Target: Anti-sigma factor antagonist, from Gammaproteobacteria bacterium

Target sequence: MEVKAERIGKTLVLAPVGHIETVGAGEFQRYINEEIENTDETVILDMGGVPTVSSAALRGVLLAARQAEDRGVTLVICSLTPPVREVFKMVGFDRLFTVTDSRDAALNA

Starting binder, a 71-residue minibinder: STLKEEASELLDFYGKLYEPMDKRMKKFIKKMEKKIKKAEKIKDFEKREKKMEKIFDEILDFFVQYKKENQ

Computed backbone of the complex, before any changes:
Amino acid sequence: MEVKAERIGKTLVLAPVGHIETVGAGEFQRYINEEIENTDETVILDMGGVPTVSSAALRGVLLAARQAEDRGVTLVICSLTPPVREVFKMVGFDRLFTVTDSRDAALNA
Amino acid sequence: STLKEEASELLDFYGKLYEPMDKRMKKFIKKMEKKIKKAEKIKDFEKREKKMEKIFDEILDFFVQYKKENQ
């Protein structure tokens, strides 16, 4: 798994690419914790490069959200692929997180 | 454990999402809370984390099936 990161003002954009099946939970948690700065207001998790998710990846997203919350940083998820969007609906994550259709929408959220 | 905390919060989230909880939901939540407490007592870190992962997956699977049955 590779994660592309860029900062736009007080927003950190993290874009994982590829399959998150084997290292999702711990790697997400560790990466988020290492990349967030105390001056950040928002973290955008751009899932557009992620074709599928496992339970481990879902645990990783929850752990990442906790890390952001503990630091006072808002988490927004964007660009869910259709298969991942369906999984999010089935587990109720669409009710738990702020989800936008695109990165641009997340930046303006 | 962070995974323990997330499993507990997921149970709380689902309990609130399906308020008022029916008997099946209440029974499942109690069962998972007991499993979490028992898993915390496992001394081997790797075995404890593996058990906690299975509990988390069991919670997700239950709510997927519960949602299908109550639509």

Every structure and every effect on binding described here is computed from models, not measured, and should be read as a prediction.

## Mutant 1: L3R, V64M

With L3R in helix 1 and V64M in helix 3, the modelled interface holds level with the starting design, which stays the running best. L3 rests against the target's R59 in the start; R3 instead brings a second positive charge close to it. The binder's E6 turns from R66 to R59, while M64 keeps V64's contact with M90 and adds V91. A plausible reading is that repulsion between R3 and R59 offsets what the larger nonpolar side chain gains, though this mutant alone cannot separate the two.

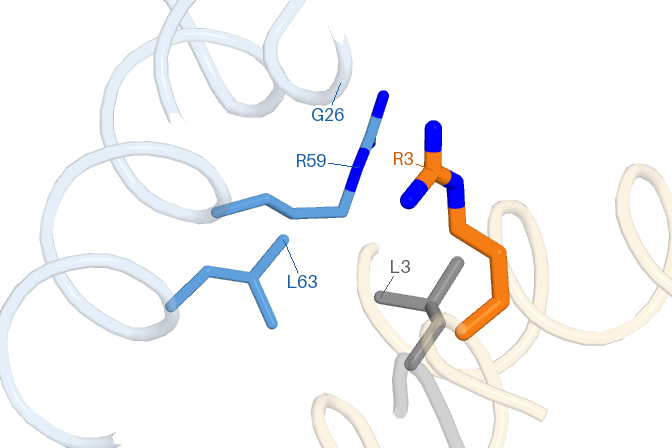
Close-up of L3R near the target's G26, R59 and L63, with the old side chain in gray, the new one in orange and the target's residues in blue. The close-ups each come from a single predicted structure, whose polar contacts are dashed; a bond that most other predictions lack is treated as absent in the text.

## Mutant 2: S8L, E53N, K67V

S8L in helix 1, together with E53N and K67V in helix 3, makes the modelled interface deteriorate sharply, and none of the three is kept. In the running best, S8 has no steady contact with the target, E53 forms a salt bridge with R59, and the side chain of K67 hydrogen-bonds to the backbone of K89. The mutant is no longer placed reliably on the target, so no new contacts can be read. Valine has no polar group with which to replace the bond from K67, which may contribute, but the three mutations cannot be told apart.

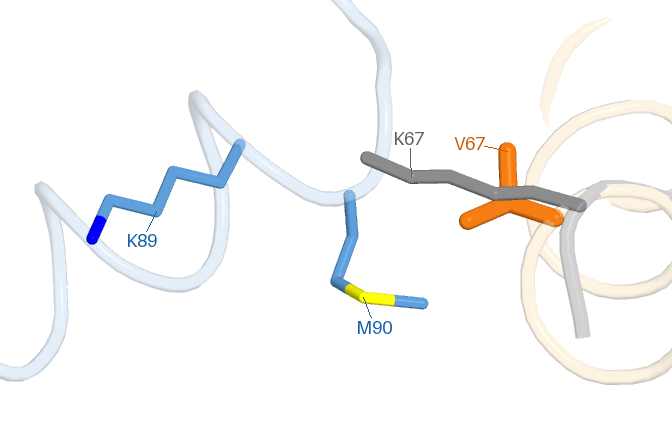
Close-up of K67V laid onto the earlier design's pose, with the target's K89 and M90.

## Mutant 3: V64M

V64M is made alone in helix 3, and the modelled interface improves; the mutation is carried forward in a new running best. V64 touches only M90 on the target, whereas M64 reaches V87, M90 and V91. The likely reason is size: methionine is longer than valine and still nonpolar, so it covers more of this greasy patch. The improvement comes even though L3 loses its contact with R59 and K67 its hydrogen bond to the backbone of K89. Since V64M helps by itself, L3R is the probable drag in the first mutant.

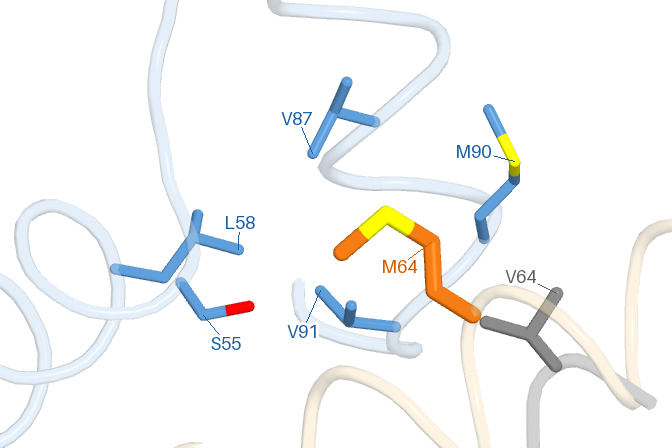
Close-up of V64M with the target's S55, L58, V87, M90 and V91.

## Mutant 4: L60F

L60F, a single mutation in helix 3, causes a sharp deterioration of the modelled interface, and the running best keeps L60. Leucine here lies against the target's S55, V91 and F93. Phenylalanine holds all three and adds L58 and R59, while K67 regains its hydrogen bond to the backbone of K89. The one listed loss is the hydrogen bond from the backbone of S1 to D70. On contacts alone this mutant looks at least as good, so they do not explain the result.

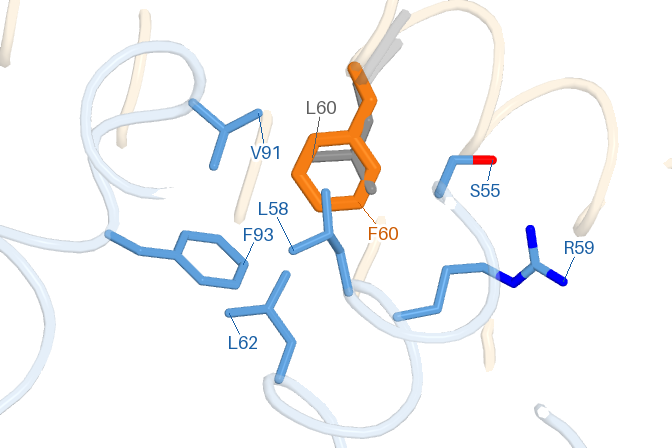
Close-up of L60F with the target's S55, L58, R59, L62, V91 and F93.

## Mutant 5: S1W, D57Y, M64D

Changing the N-terminal loop with S1W and helix 3 with D57Y and M64D leaves the modelled interface far worse, so all three are dropped. The running best has a backbone hydrogen bond from S1 to D70, a salt bridge from D57 to R59, and M64 against V87, M90 and V91. None of these can be relied on in the mutant, whose placement is uncertain. Aspartate at 64 would set a charge among nonpolar residues, and tyrosine at 57 cannot supply the negative charge that pairs with R59; either could be harmful, but the test does not isolate them.

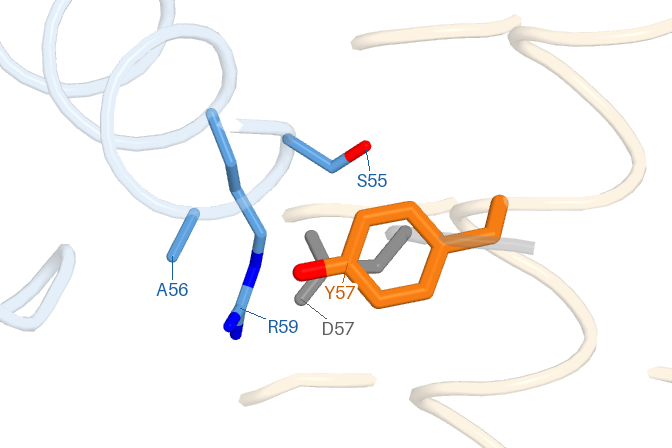
Close-up of D57Y with the target's S55, A56 and R59.

## Mutant 6: E6D, E53N

E6D in helix 1 and E53N in helix 3 together bring a sharp deterioration in the modelled interface, and the running best is unchanged. There, E6 forms a salt bridge with R66 and also touches L63, while E53 forms one with R59. The mutant yields no dependable binding arrangement. Both replacements are fairly conservative: D6 keeps the negative charge on a shorter side chain, and N53 stays polar but loses its charge. The contacts do not show which change, if either alone, is responsible.

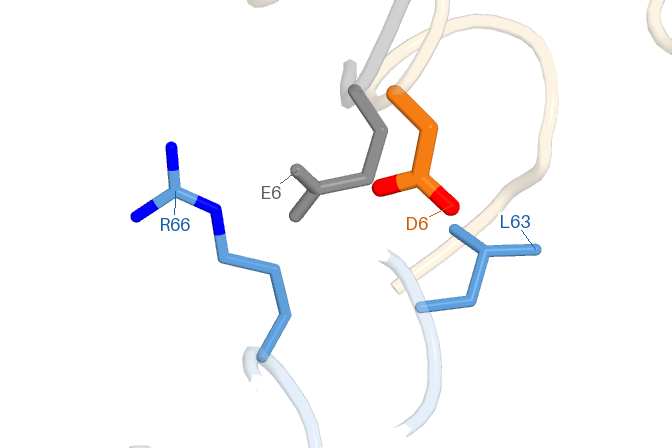
Close-up of E6D laid onto the earlier design's pose, with the target's L63 and R66.

## Mutant 7: L17I, D61N

The pair L17I, in helix 1, and D61N, in helix 3, weakens the modelled interface severely and is not adopted. L17 lies against the target's R95 in the running best, and D61 hydrogen-bonds to S55. Neither contact can be confirmed in the mutant, which has no trustworthy placement. Isoleucine matches leucine in size and asparagine is close to aspartate, so the scale of the loss is surprising. The contacts offer no clear reason for it.

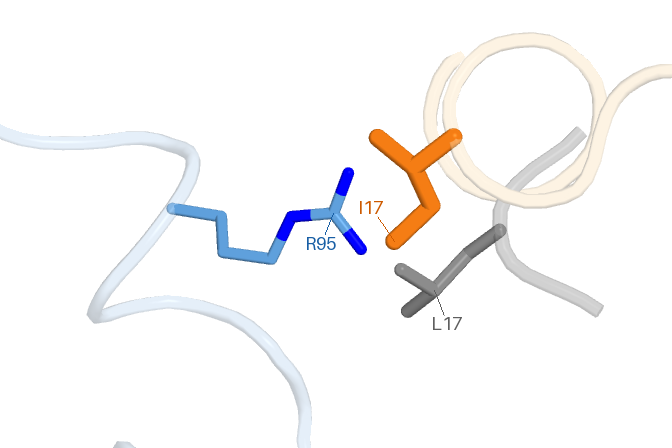
Close-up of L17I with the target's R95.

## Mutant 8: S1G, F63W

S1G in the N-terminal loop and F63W in helix 3 make the modelled interface much worse, and the running best stands. G1 has only a marginal contact with D70, where the backbone of S1 had formed a hydrogen bond. W63 gains what F63 lacked: a side-chain hydrogen bond to the backbone of M90 and contact with V91. Nearby, however, L60 loses F93. One inference is that the bulkier tryptophan disturbs its neighbor, but S1G changes at the same time.

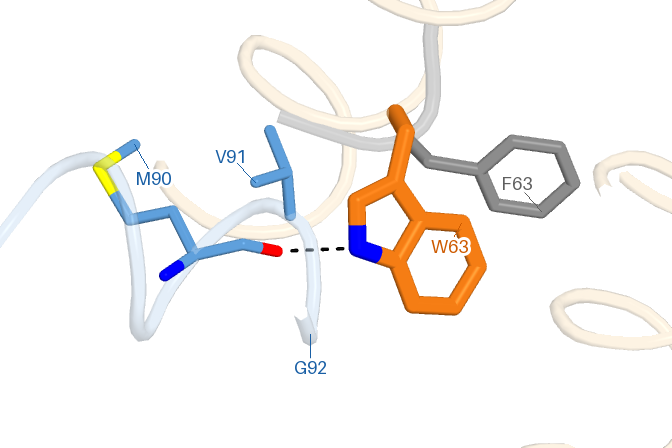
Close-up of F63W with the target's M90, V91 and G92.

## Mutant 9: E9W, Y14K

Two helix 1 mutations, E9W and Y14K, produce a steep deterioration of the modelled interface; neither is kept. In the running best, E9 forms a salt bridge with R66, while Y14 lies against V91 and hydrogen-bonds to its backbone through the side chain. The mutant has no reliable pose in which to look for replacements. Lysine probably suits the second site poorly, since it trades an aromatic ring for a charge beside nonpolar V91. The effect of losing the acid at 9 cannot be separated from this.

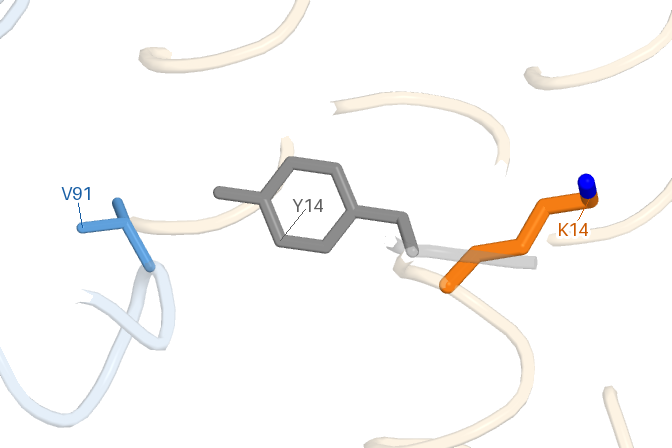
Close-up of Y14K with the target's V91.

## Mutant 10: L60A, F63W

L60A and F63W, both in helix 3, also leave the modelled interface far worse, and L60 and F63 remain in the running best. L60 covers S55, V91 and F93 there, while F63 only grazes M90. With the mutant's position on the target unresolved, no new contacts can be assigned. Alanine is much smaller than leucine and probably leaves part of the nonpolar surface uncovered, although F63W is again present and may share the blame.

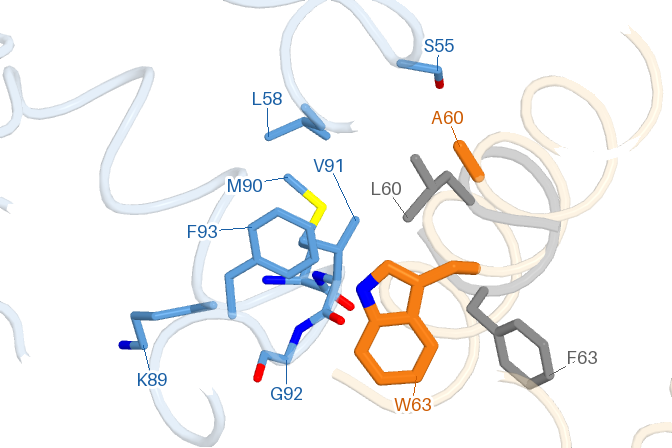
Close-up of L60A and F63W laid onto the earlier design's pose, with the target's S55, L58, K89, M90, V91, G92 and F93.

## Mutant 11: F13N, E53Y, D57W

F13N in helix 1, with E53Y and D57W in helix 3, sharply damages the modelled interface, and the running best does not change. F13 rests on the target's G92 and L96; E53 and D57 both form salt bridges with R59. Nothing reliable replaces these contacts in the mutant. The probable problem is charge, because the mutant removes both acids that face R59 at once. Swapping aromatic F13 for polar asparagine may add to the harm.

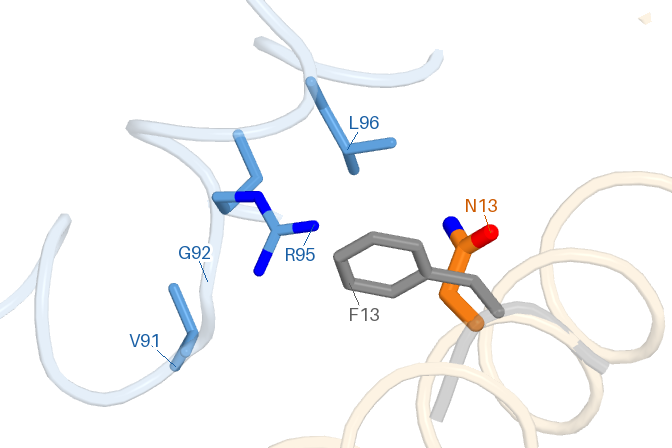
Close-up of F13N laid onto the earlier design's pose, with the target's V91, G92, R95 and L96.

## Mutant 12: L17V, D61E

For L17V in helix 1 and D61E in helix 3, the modelled interface again deteriorates sharply, so L17 and D61 are retained. V17 has little more than a glancing contact with R95, where L17 had a firm one; valine's smaller side chain is a likely cause of that local loss. E61 preserves the hydrogen bond to S55 and even packs against it. L3 regains R59, but the backbone of S1 loses D70. These modest shifts do not account for so large a drop.

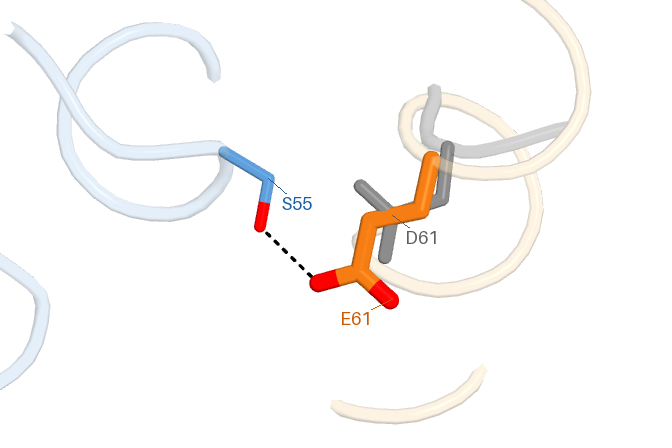
Close-up of D61E with the target's S55.

## Mutant 13: E49D, E53N, F63V

With E49D, E53N and F63V, all in helix 3, the modelled interface improves, and the three mutations join V64M in the new running best. Residue 49 has no steady target contact before or after, and residue 63 stays at the margin, near M90 and V91. N53 gives up the salt bridge with R59 but packs on it and hydrogen-bonds to it through both side chain and backbone. Asparagine's polarity may make up for the lost charge, with D57 still supplying an acid. F56 also gains L63, D57 gains A56 and M64 gains S55, but no single mutation can claim the credit.

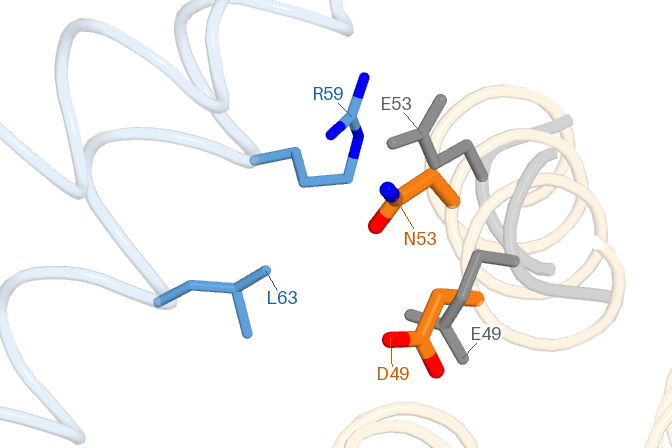
Close-up of E53N and E49D with the target's R59 and L63.

## Mutant 14: F13R, N53Y

F13R in helix 1 and N53Y in helix 3 cause a plain deterioration in the modelled interface, and both are discarded. R13 keeps F13's contact with L96 but loses G92, and L17 comes away from R95. Y53 retains the backbone hydrogen bond to R59 and adds L63 and a hydrogen bond to Q29. Those additions do not rescue the mutant. R13 may be unfavorable because it puts a positive charge in the neighborhood of the target's R95.

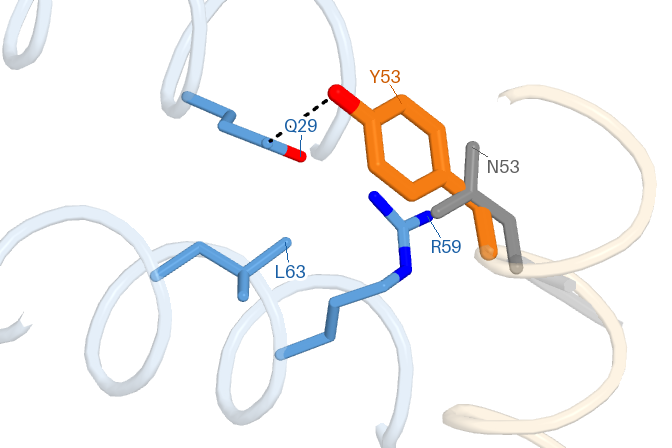
Close-up of N53Y with the target's Q29, R59 and L63.

## Mutant 15: D61W

D61W, tested alone in helix 3, makes the modelled interface far worse, and D61 stays. The aspartate hydrogen-bonds to S55; W61 finds no steady contact with the target. D57 picks up a hydrogen bond to S55, E9 a salt bridge with R66, and F13 contact with R95, yet F56 loses L63 and D57 loses A56. Bulky, largely nonpolar tryptophan seems a poor stand-in for a small acid beside polar S55.

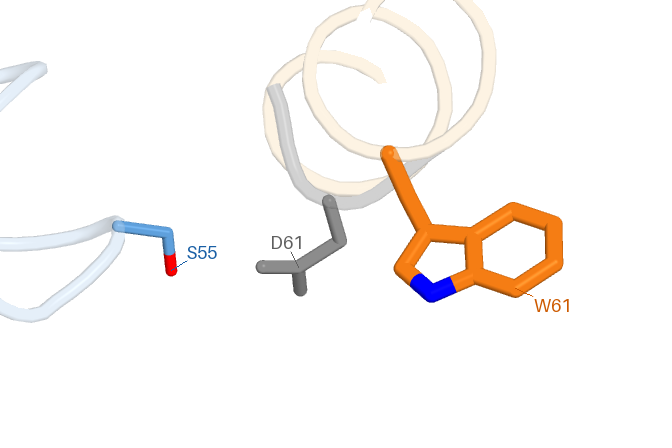
Close-up of D61W with the target's S55.

## Mutant 16: D57N

The lone mutation D57N, in helix 3, leads to a severe deterioration of the modelled interface and is rejected. D57 forms a salt bridge with R59 and also touches S55 and A56. Asparagine is almost the same size but uncharged, so the lost attraction to positive R59 is the likeliest reason. The model no longer gives a dependable pose, and the remaining contacts cannot be traced.

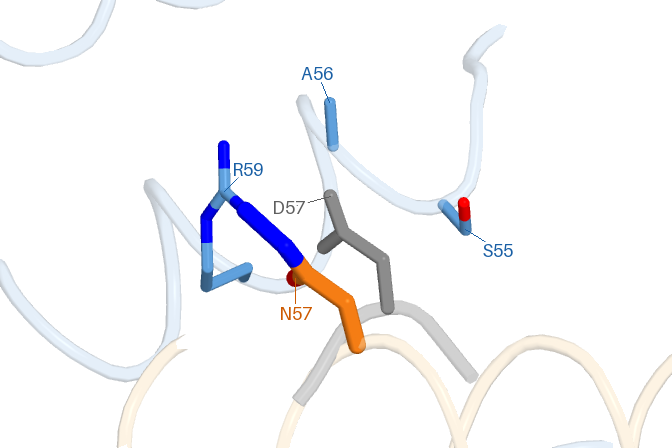
Close-up of D57N with the target's S55, A56 and R59.

## Mutant 17: F13L, K68W

F13L in helix 1 and K68W in helix 3 weaken the modelled interface severely, leaving the running best in place. L13 still touches L96 but not G92, and W68 barely meets M90, on which K68 had rested. Other contacts go too: F56 loses L63, L60 loses F93, and M64 loses M90. Leucine is smaller than phenylalanine and lacks its flat ring, which may explain the lost G92 contact, but the wider damage cannot be assigned to either mutation.

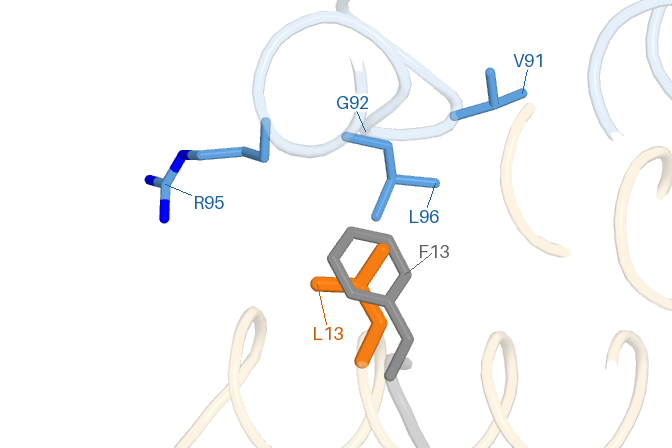
Close-up of F13L with the target's V91, G92, R95 and L96.

## Mutant 18: K4Y, S8L

K4Y and S8L, both in helix 1, improve the modelled interface and are carried forward in the new running best. Neither position has a steady target contact before or after the change. The benefit therefore has no explanation in the interface contacts, and the two mutations cannot be ranked against each other. S8L was also part of the failed second mutant, so its presence does not guarantee failure.

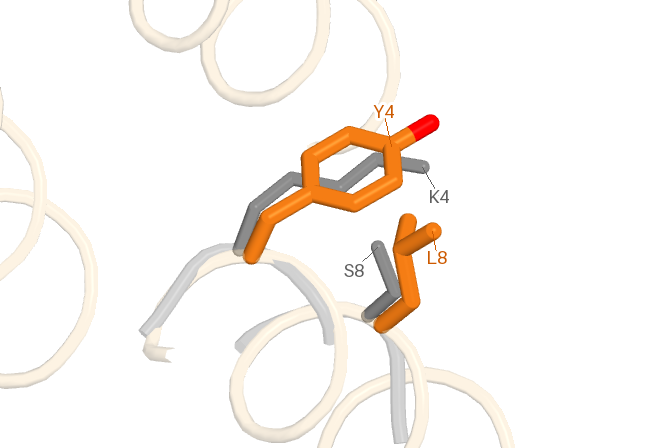
Close-up of K4Y and S8L, with no target residue close enough to be drawn.

## Mutant 19: E6D, L60F

Combining E6D in helix 1 with L60F in helix 3 improves the modelled interface, and both enter the running best. D6 keeps contact with L63 and R66 but loses the salt bridge; E9 now forms one with R66, so that charge is still answered. F60 holds S55, L58, R59 and F93 and adds V91, in keeping with a larger aromatic side chain on a mostly nonpolar patch. L60F fails alone in an earlier background, so its value appears to depend on context. Whether E6D or the mutations gathered since then make the difference is not resolved.

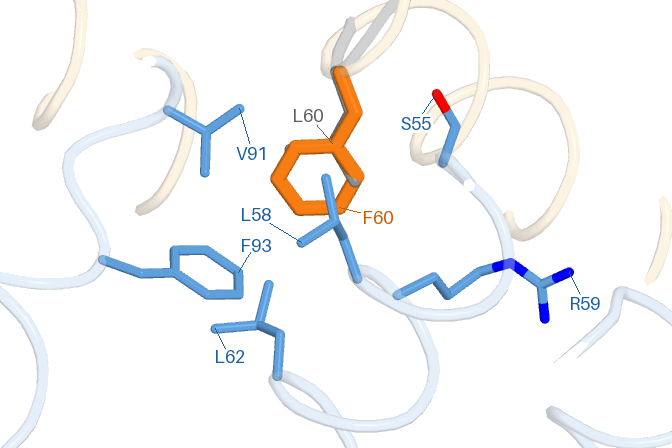
Close-up of L60F with the target's S55, L58, R59, L62, V91 and F93.

## The resulting design

The last running best is the best design overall, and its modelled interface is far better than that of the start. It carries K4Y, E6D, S8L, E49D, E53N, L60F, F63V and V64M.

Final binder: STLYEDALELLDFYGKLYEPMDKRMKKFIKKMEKKIKKAEKIKDFEKRDKKMNKIFDEIFDFVMQYKKENQ

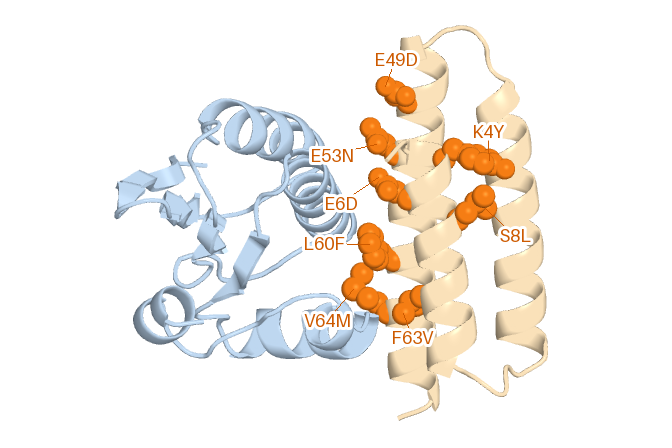
The whole final complex, with the target in pale blue, the binder in pale orange and the side chains that differ from the start as orange spheres.

## What this target wants from a binder

The predictions favor two binder helices that combine a nonpolar core with well-placed acids. In helix 3, position 64 calls for a long nonpolar side chain against M90 and V91: V64M helps alone, while aspartate appears only in a failed combination. Position 60 needs nonpolar bulk over S55, L58, V91 and F93. Leucine and phenylalanine both occur in running bests, but phenylalanine depends on its background, and alanine fails alongside F63W.

The target's arginines ask for acids. D57, facing R59, is the clearest case, since even asparagine is severely harmful there. Position 53 tolerates asparagine in the later designs, though not in two earlier combinations; tyrosine appears there only in failed mutants. Near R66, an acid at 6 or 9 seems useful, and the salt bridge can come from E9 when D6 does not make it. D61, beside S55, is best left as aspartate: tryptophan fails alone, and asparagine and glutamate fail alongside changes at L17.

In helix 1, the predictions favor keeping F13 near G92, R95 and L96, Y14 on V91, and L17 on R95. Every replacement tried at these positions fails, but always in company, so the evidence is suggestive. Added positive charge near R59 or R95 is best avoided, as is tryptophan at 63, which appears in two failed combinations. Finally, contact counting has limits: K4Y and S8L help together without touching the target, and L60F fails alone despite gaining contacts.